An aspartate flanked by prolines sits in a loop of this target, a DUF4469 domain-containing protein from unclassified Candidatus Rokubacteria. A 91-residue minibinder is modelled against that loop and the strand leading into it.

Target: MDEQTGGPYLHFAVFCENVIEDKQGVLSLIRIIDRTVLTAAGPDAPEKMPPFPFSATIALGFKSGFAKGSWQVRIRPTNPDGQPLPEVSLPMQLEGDDRGQNIVLPVQLTLEQEGLYWFDVFVADALVTRMPFRVVYQRVSIRR

Starting binder: MEFLEEVKVIQSSEYEEYNSIGFFFQLNGENVIAFYDKDSEDLGFEVVKVKDVTFFLYEEDGEVKLKKVKEGELEKFEKYVDELEEEAKNR

The two are predicted to dock like this:
């Protein structure tokens, strides 16, 4: 084991609508977003956002530095009230130096309130970043 | 009704508090929910416009349906709606 312990390092952490991986394993992050809008239409659209199904992709990139082997990545969402939501945990494999691993994680959930969500990202129980995601609800009350 | 086309509805949900049904769908990548009030003393249909796209919600055989007005056919649709409104007045 090396005496140096630098790493792993976060390369990127985003929400996006889609991720394309080419034949060389190079990622394209399609439409990086930090919010979504639900538009409610019709007479008597409710004042509070109704629960709605939402999907996006979390794309994370890590670089090794001196880190090698299996490392646990945890993603913990917090709703706008500050309450934790179920987290996801997954391993990543690091080979050292400038090599790393990309994680592409589809997210499907029912959003039950508007406001600011935070997705905390941990590696080996250390917080490495916080990803904000804002849910906006708006109404359009247009009668014919 | 040749001026209407199907909408890819992700999910429909009943909202008992409002006695309504909501249709979830995407319009050009944006999330939309369109509501139909089931208690409505309206004409049995609702016309909803979102980002210059017109949608038609109506009851048929006890079921609420959602359709989209085809591009370029809004005038035909509006004429049809005018006829429905006239029929309701003469009942």
């Amino acid at each position: 084991m090396d005496e140096q312990t630098g790493g792993p390092y976060l390369h990127f952490a985003v929400f996006c609508e889609n991720v394309i991986e080419d034949k060389q394993g190079v990622l394209s992050l399609i439409r990086i977003i930090d919010r979504t809008v639900l538009t409610a239409a019709g007479p008597d659209a409710p004042e509070k956002m109704p629960p709605f199904p939402f999907s996006a992709t979390i794309a994370l990139g890590f670089k090794s530095g001196f880190a090698k082997g299996s490392w646990q990545v945890r993603i913990r969402p917090t709703n706008p009230d500050g309450q934790p939501l179920p987290e996801v945990s997954l391993p990543m494999q690091l080979e050292g130096d400038d090599r790393g691993q990309n994680i592409v994680l589809p997210v499907q959930l029912t959003l039950e309130q508007e406001g600011l969500y935070w997705f905390d990202v941990f590696v080996a129980d250390a917080l490495v970043t916080r990803m904000p995601f804002r849910v906006v609800y708006q109404r359009v009350s247009i009668r014919r | 009704m040749e001026f209407l086309e199907e909408v890819k509805v992700i999910q429909s949900s009943e909202y008992e508090e409002y006695n309504s049904i909501g249709f979830f769908f995407q319009l050009n990548g944006e999330n939309v929910i369109a509501f139909y009030d089931k208690d409505s003393e309206d004409l049995g249909f609702e016309v909803v416009k979102v980002k210059d796209v017109t949608f038609f919600l109506y009851e048929e055989d006890g079921e609420v349906k959602l359709k989209k007005v085809k591009e370029g056919e809004l005038e035909k649709f509006e004429k049809y709606v005018d006829e429905l409104e006239e029929e309701a007045k003469n009942r």

The binder's third strand pairs with the backbone of target T39 and A41, while its helix meets target R144. All structures and binding effects here are model predictions, and experiments might disagree.

## Candidate 1

F24L, A34R and V47M come together. Binder F24 rests on target L38, F52 and P53, A34 grazes target A41, and V47 meets target R144. Predicted binding is sharply reduced. No reliable complex emerges, so the cause stays open.

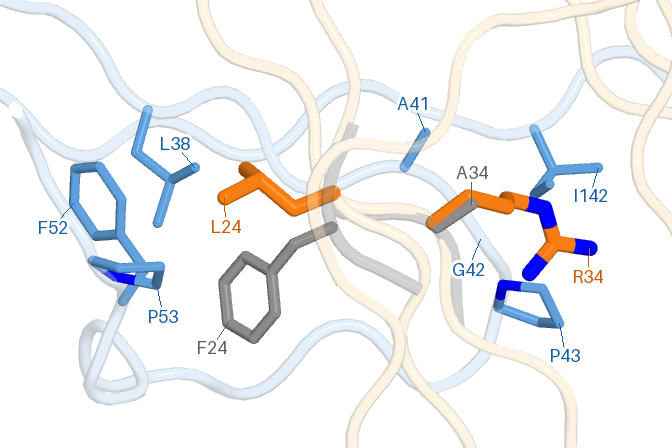
F24L and A34R near target L38, A41 and F52, with old side chains gray, new ones orange and target residues blue. Only one of the repeated predictions is pictured each time, with dashes for its possible hydrogen bonds; the text goes by what most predictions agree on, which may be fewer bonds.

## Candidate 2

N31P replaces a hydrogen-bond partner of target T36, and K51Y changes a loop lysine with no lasting contact. Predicted binding is essentially unchanged, so neither is kept. Proline trades the T36 bond for packing against target V37, perhaps an even exchange, while the tyrosine only brushes the target.

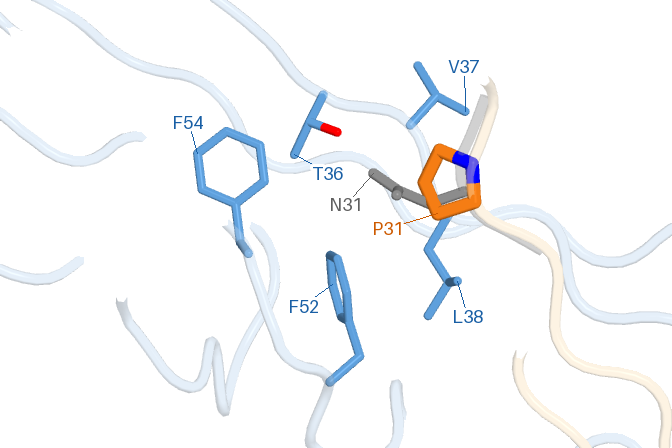
N31P beside target T36, V37 and L38.

## Candidate 3

K51Y now accompanies D37N, which removes a negative charge near target D44. The calculation is about indifferent, and the starting binder stays. The asparagine hydrogen-bonds to D44 without evident benefit, and the tyrosine finds no steady partner.

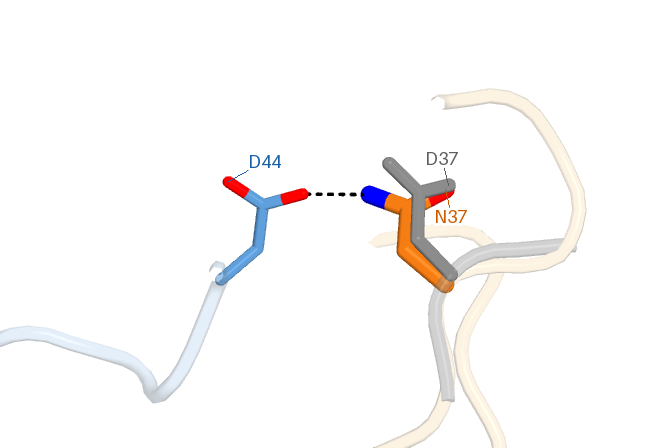
D37N beside target D44.

## Candidate 4

Y18V shrinks a loop residue lying on target P46, alongside L27V and K51Y at positions without stable contacts. The trio is predicted to boost binding and becomes the working design. Binder V18 and S20 now engage target D44, and Y51 hydrogen-bonds to target T39. Either patch could explain the gain.

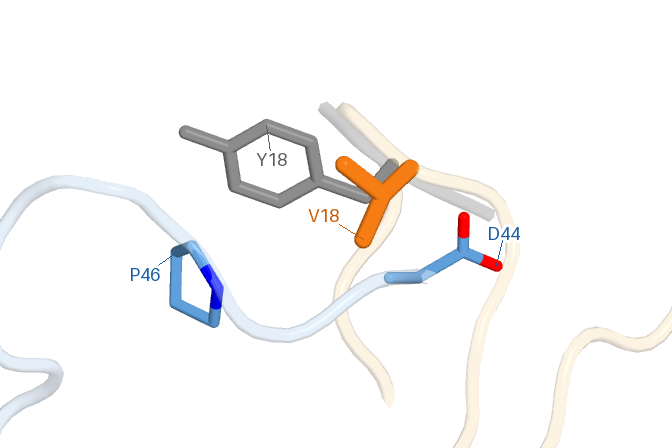
Y18V with target D44 and P46.

## Candidate 5

N31R and I33G alter residues paired with the target strand, both touching its L38, while V81N changes a contact with target R144. The calculation strongly disfavors the set and cannot place the binder reliably. Glycine may strip away packing and loosen the strand, though its effect is not isolated.

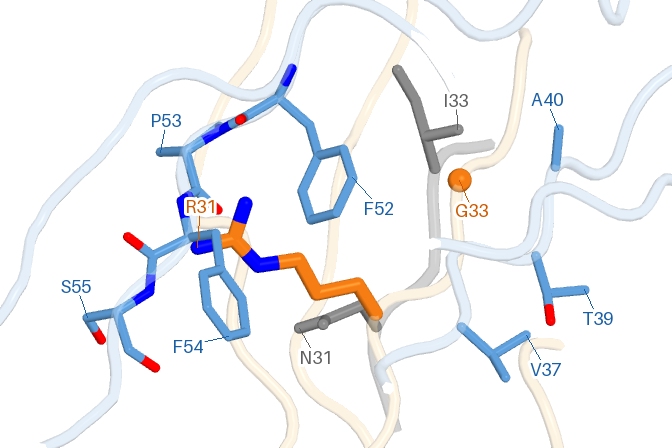
N31R and I33G, overlaid on the earlier pose, near target T39, A40 and F52.

## Candidate 6

Y15L changes a residue resting on target P50, and D37N neutralizes the charge beside target D44. Predicted binding is improved, and both carry forward. Leucine still touches P50, asparagine hydrogen-bonds to D44, and binder Q11 reaches target P53. Relieving repulsion may help, but D37N brought no gain in candidate 3, so the leucine or the context probably matters.

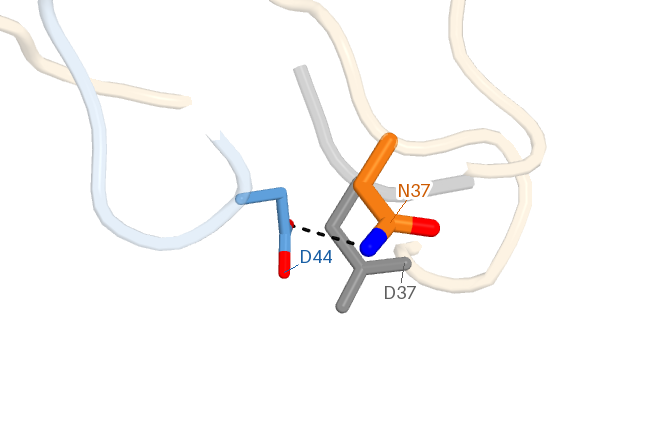
D37N next to target D44.

## Candidate 7

V18Y and Y51K restore two original residues, where valine currently touches target P46 and tyrosine bonds to target T39. The reversal is predicted to diminish binding. Binder Y18 keeps the P46 contact but K51 has no steady partner, suggesting that the T39 bond is useful.

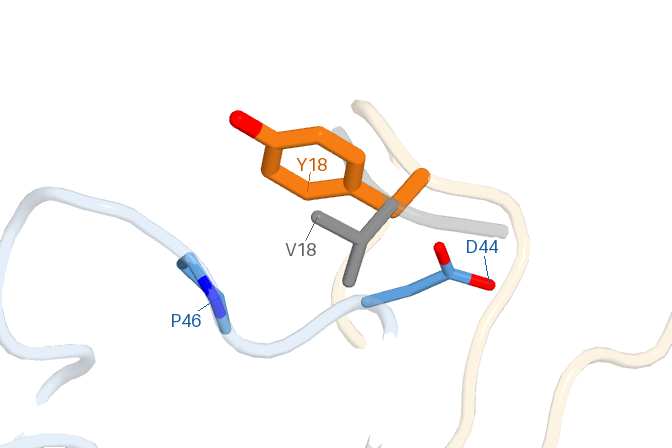
V18Y with target D44 and P46.

## Candidate 8

L15S changes a contact with target P50, while A34D and V48I alter two neighbors of target A41. Predicted binding falls steeply, with no dependable pose. One possibility is that a charge fits poorly beside the paired strands.

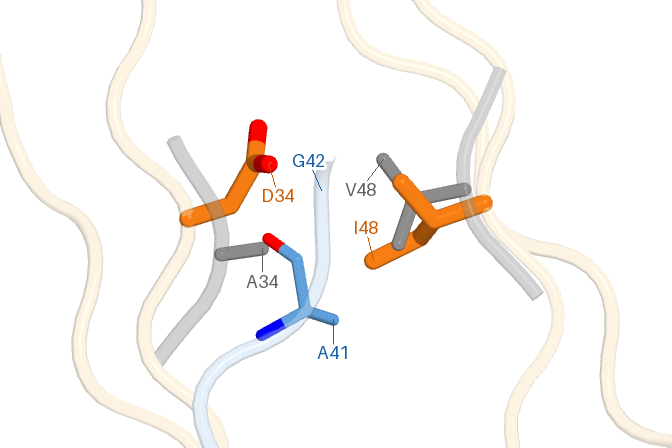
V48I and A34D, overlaid on the earlier pose, near target A41 and G42.

## Candidate 9

V32L and A34G change residues that skim the target strand, and F35Y adds a hydroxyl to a ring lying on target A40, A45 and P46. The combination is heavily disfavored by the calculation. The ring loses A40, and binder Y51 loses its bond to target T39. A bulkier residue 32 or a more flexible strand might disturb the fit.

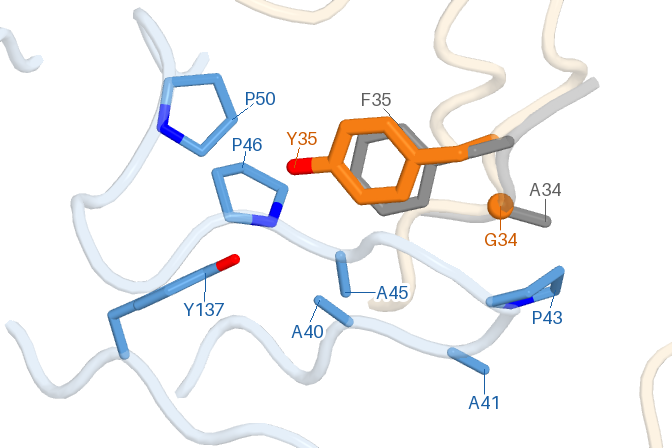
F35Y and A34G near target A40, A41, A45 and P46.

## Candidate 10

Q11Y replaces a contact with target P53, joined by V32M and A34S, where the binder lightly touches the target strand. Predicted binding is greatly reduced. As in candidate 9, a larger residue 32 presses on target T39 and the bond from binder Y51 disappears, hinting at competition for space.

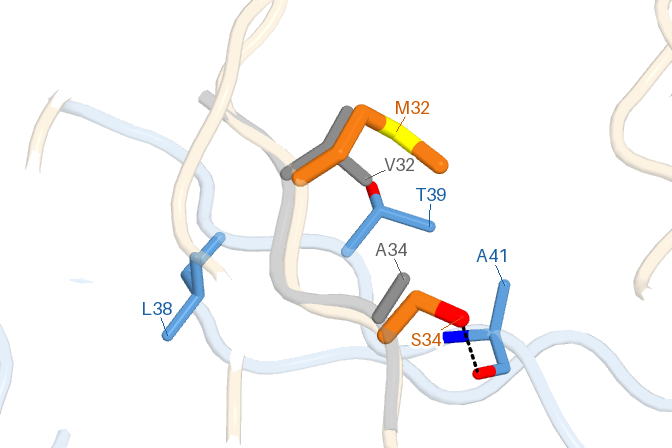
V32M and A34S beside target L38, T39 and A41.

## Candidate 11

S13L changes a serine with no steady contact, and N31P removes the hydrogen bond to target T36. The calculation favors the pair, which joins the working design. Leucine takes over target P50 from binder L15, proline adds target V37 while preserving the backbone pairing, and binder S20 regains target D44. Since N31P was part of a neutral candidate earlier, leucine's nonpolar packing is a plausible contributor.

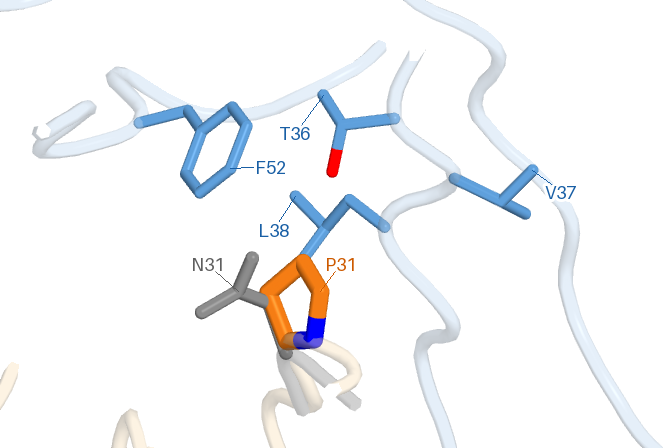
N31P among target T36, V37, L38 and F52.

## Candidate 12

F24L removes the ring on target L38, F52 and P53, and E85M removes a salt bridge to target R144. Predicted binding is reduced. Leucine misses L38 and methionine makes no lasting contact. A new bridge from binder E46 to R144 apparently cannot compensate.

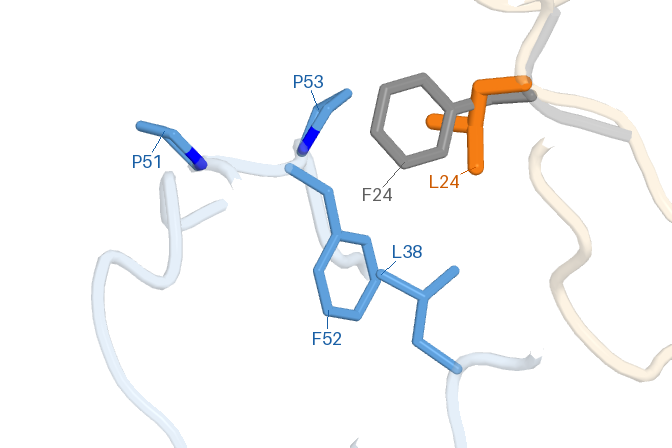
F24L facing target L38, F52 and P53.

## Candidate 13

F24M replaces the same ring, with Q11W at a contact with target P53 and T54Q away from the interface. The swaps are predicted to diminish binding. Tryptophan adds target P51, but methionine loses target L38, suggesting that it covers this nonpolar patch less well than phenylalanine.

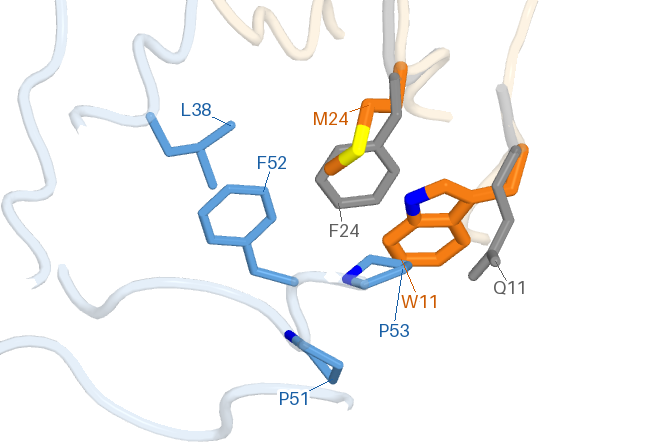
F24M and Q11W near target L38, P51, F52 and P53.

## Candidate 14

F35I, E46L and V48Y alter contacts with target D44 through P46, P43 and A41, respectively. Predicted binding drops sharply. Tyrosine reaches target G42 and I142, but binder positions 18, 20 and 35 all let go of D44, which may outweigh the added packing.

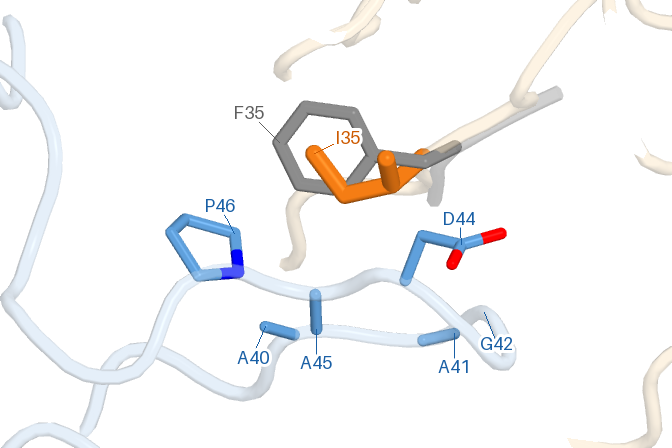
F35I beside target D44, A45 and P46.

## Candidate 15

L13V shortens the residue on target P50, and F24L trims the one spanning target L38, F52 and P53. The calculation disfavors the pair. Their contacts with P50 and L38 vanish, probably because the smaller side chains lack reach.

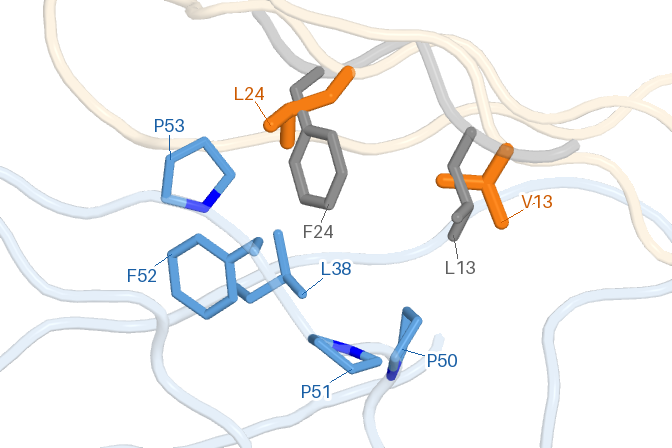
F24L and L13V near target L38, P50 and F52.

## Candidate 16

F24W enlarges the ring on that patch, while P31A replaces the proline against target V37, L38 and F52. This is predicted to diminish binding greatly. Tryptophan gains target P50 and a bond to the P51 backbone but leaves P53, and alanine loses V37. Shape may count for more than size here.

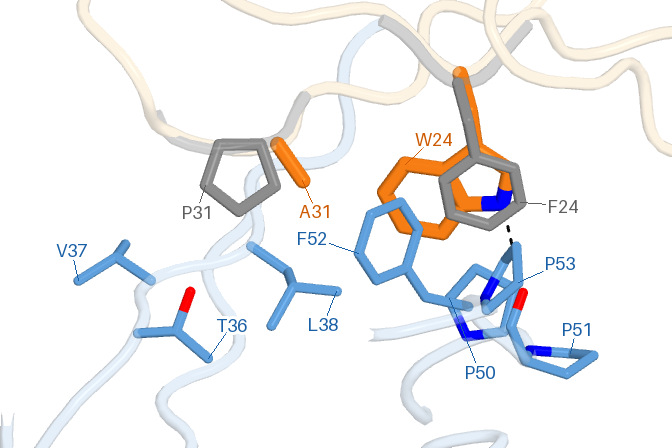
F24W and P31A among target V37, L38, P51, F52 and P53.

## Candidate 17

L13Q, N37S and E46S change the partners of target P50, D44 and P43, respectively. Predicted binding is much reduced. Glutamine exchanges its packing for a bond to the backbone of target P51, and both serines seem too short to hold the loop.

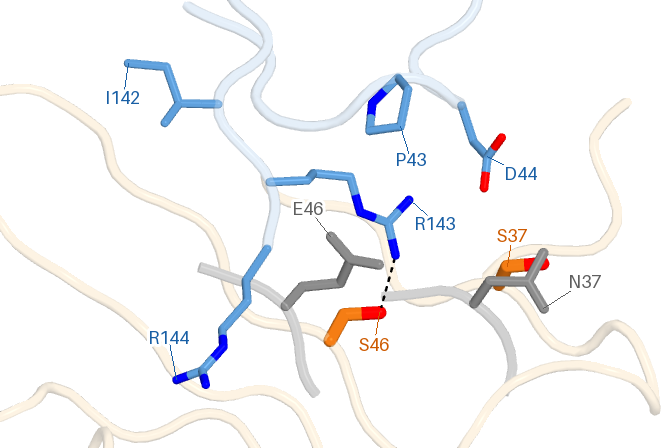
N37S and E46S near target P43, D44 and R144.

## Candidate 18

F35Q replaces the ring along target D44, A45 and P46, and N37K replaces a hydrogen-bond partner of D44. The calculation strongly disfavors them. Glutamine bonds to the target backbone but loses P46, and lysine scarcely meets D44. Opposite charge alone appears to be a poor substitute for fit.

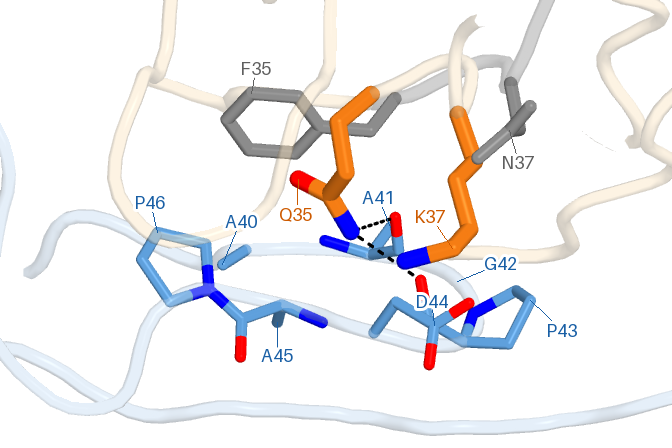
F35Q and N37K along target A41, P43, D44 and P46.

## What the target wants

The best design is candidate 11, with predicted binding far better than at the start. It carries S13L, Y15L, Y18V, L27V, N31P, D37N and K51Y.

Final binder: MEFLEEVKVIQSLELEEVNSIGFFFQVNGEPVIAFYNKDSEDLGFEVVKVYDVTFFLYEEDGEVKLKKVKEGELEKFEKYVDELEEEAKNR

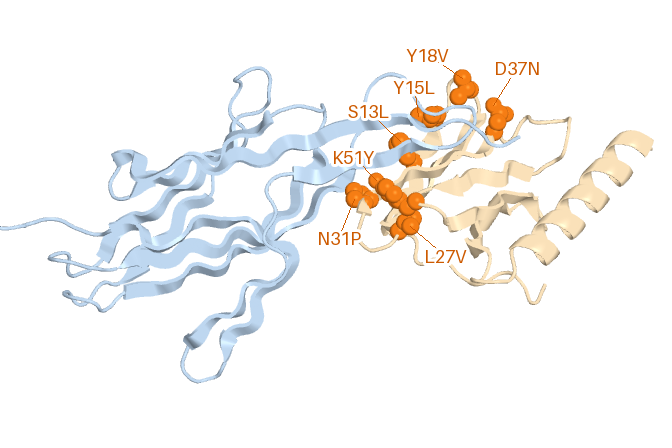
The final complex, with the target pale blue, the binder pale orange and side chains that differ from the start as orange spheres.

The predictions favor a binder strand that pairs with target T39 and A41 through P31, I33 and F35, supported by well-fitting nonpolar side chains: leucine at 13 for target P50, phenylalanine at 24 for target L38, F52 and P53, and phenylalanine at 35 for the loop. Around that core, they favor neutral hydrogen-bond partners at 20 and 37 for target D44, tyrosine at 51 for target T39, and acidic residues at 82 and 85 for target R144.

Because the swaps came in groups, each preference is an inference. On that basis, the predictions argue against enlarging binder V32, replacing A34, putting glycine in the pairing strand, exchanging either phenylalanine, or giving up nonpolar packing for an extra hydrogen bond.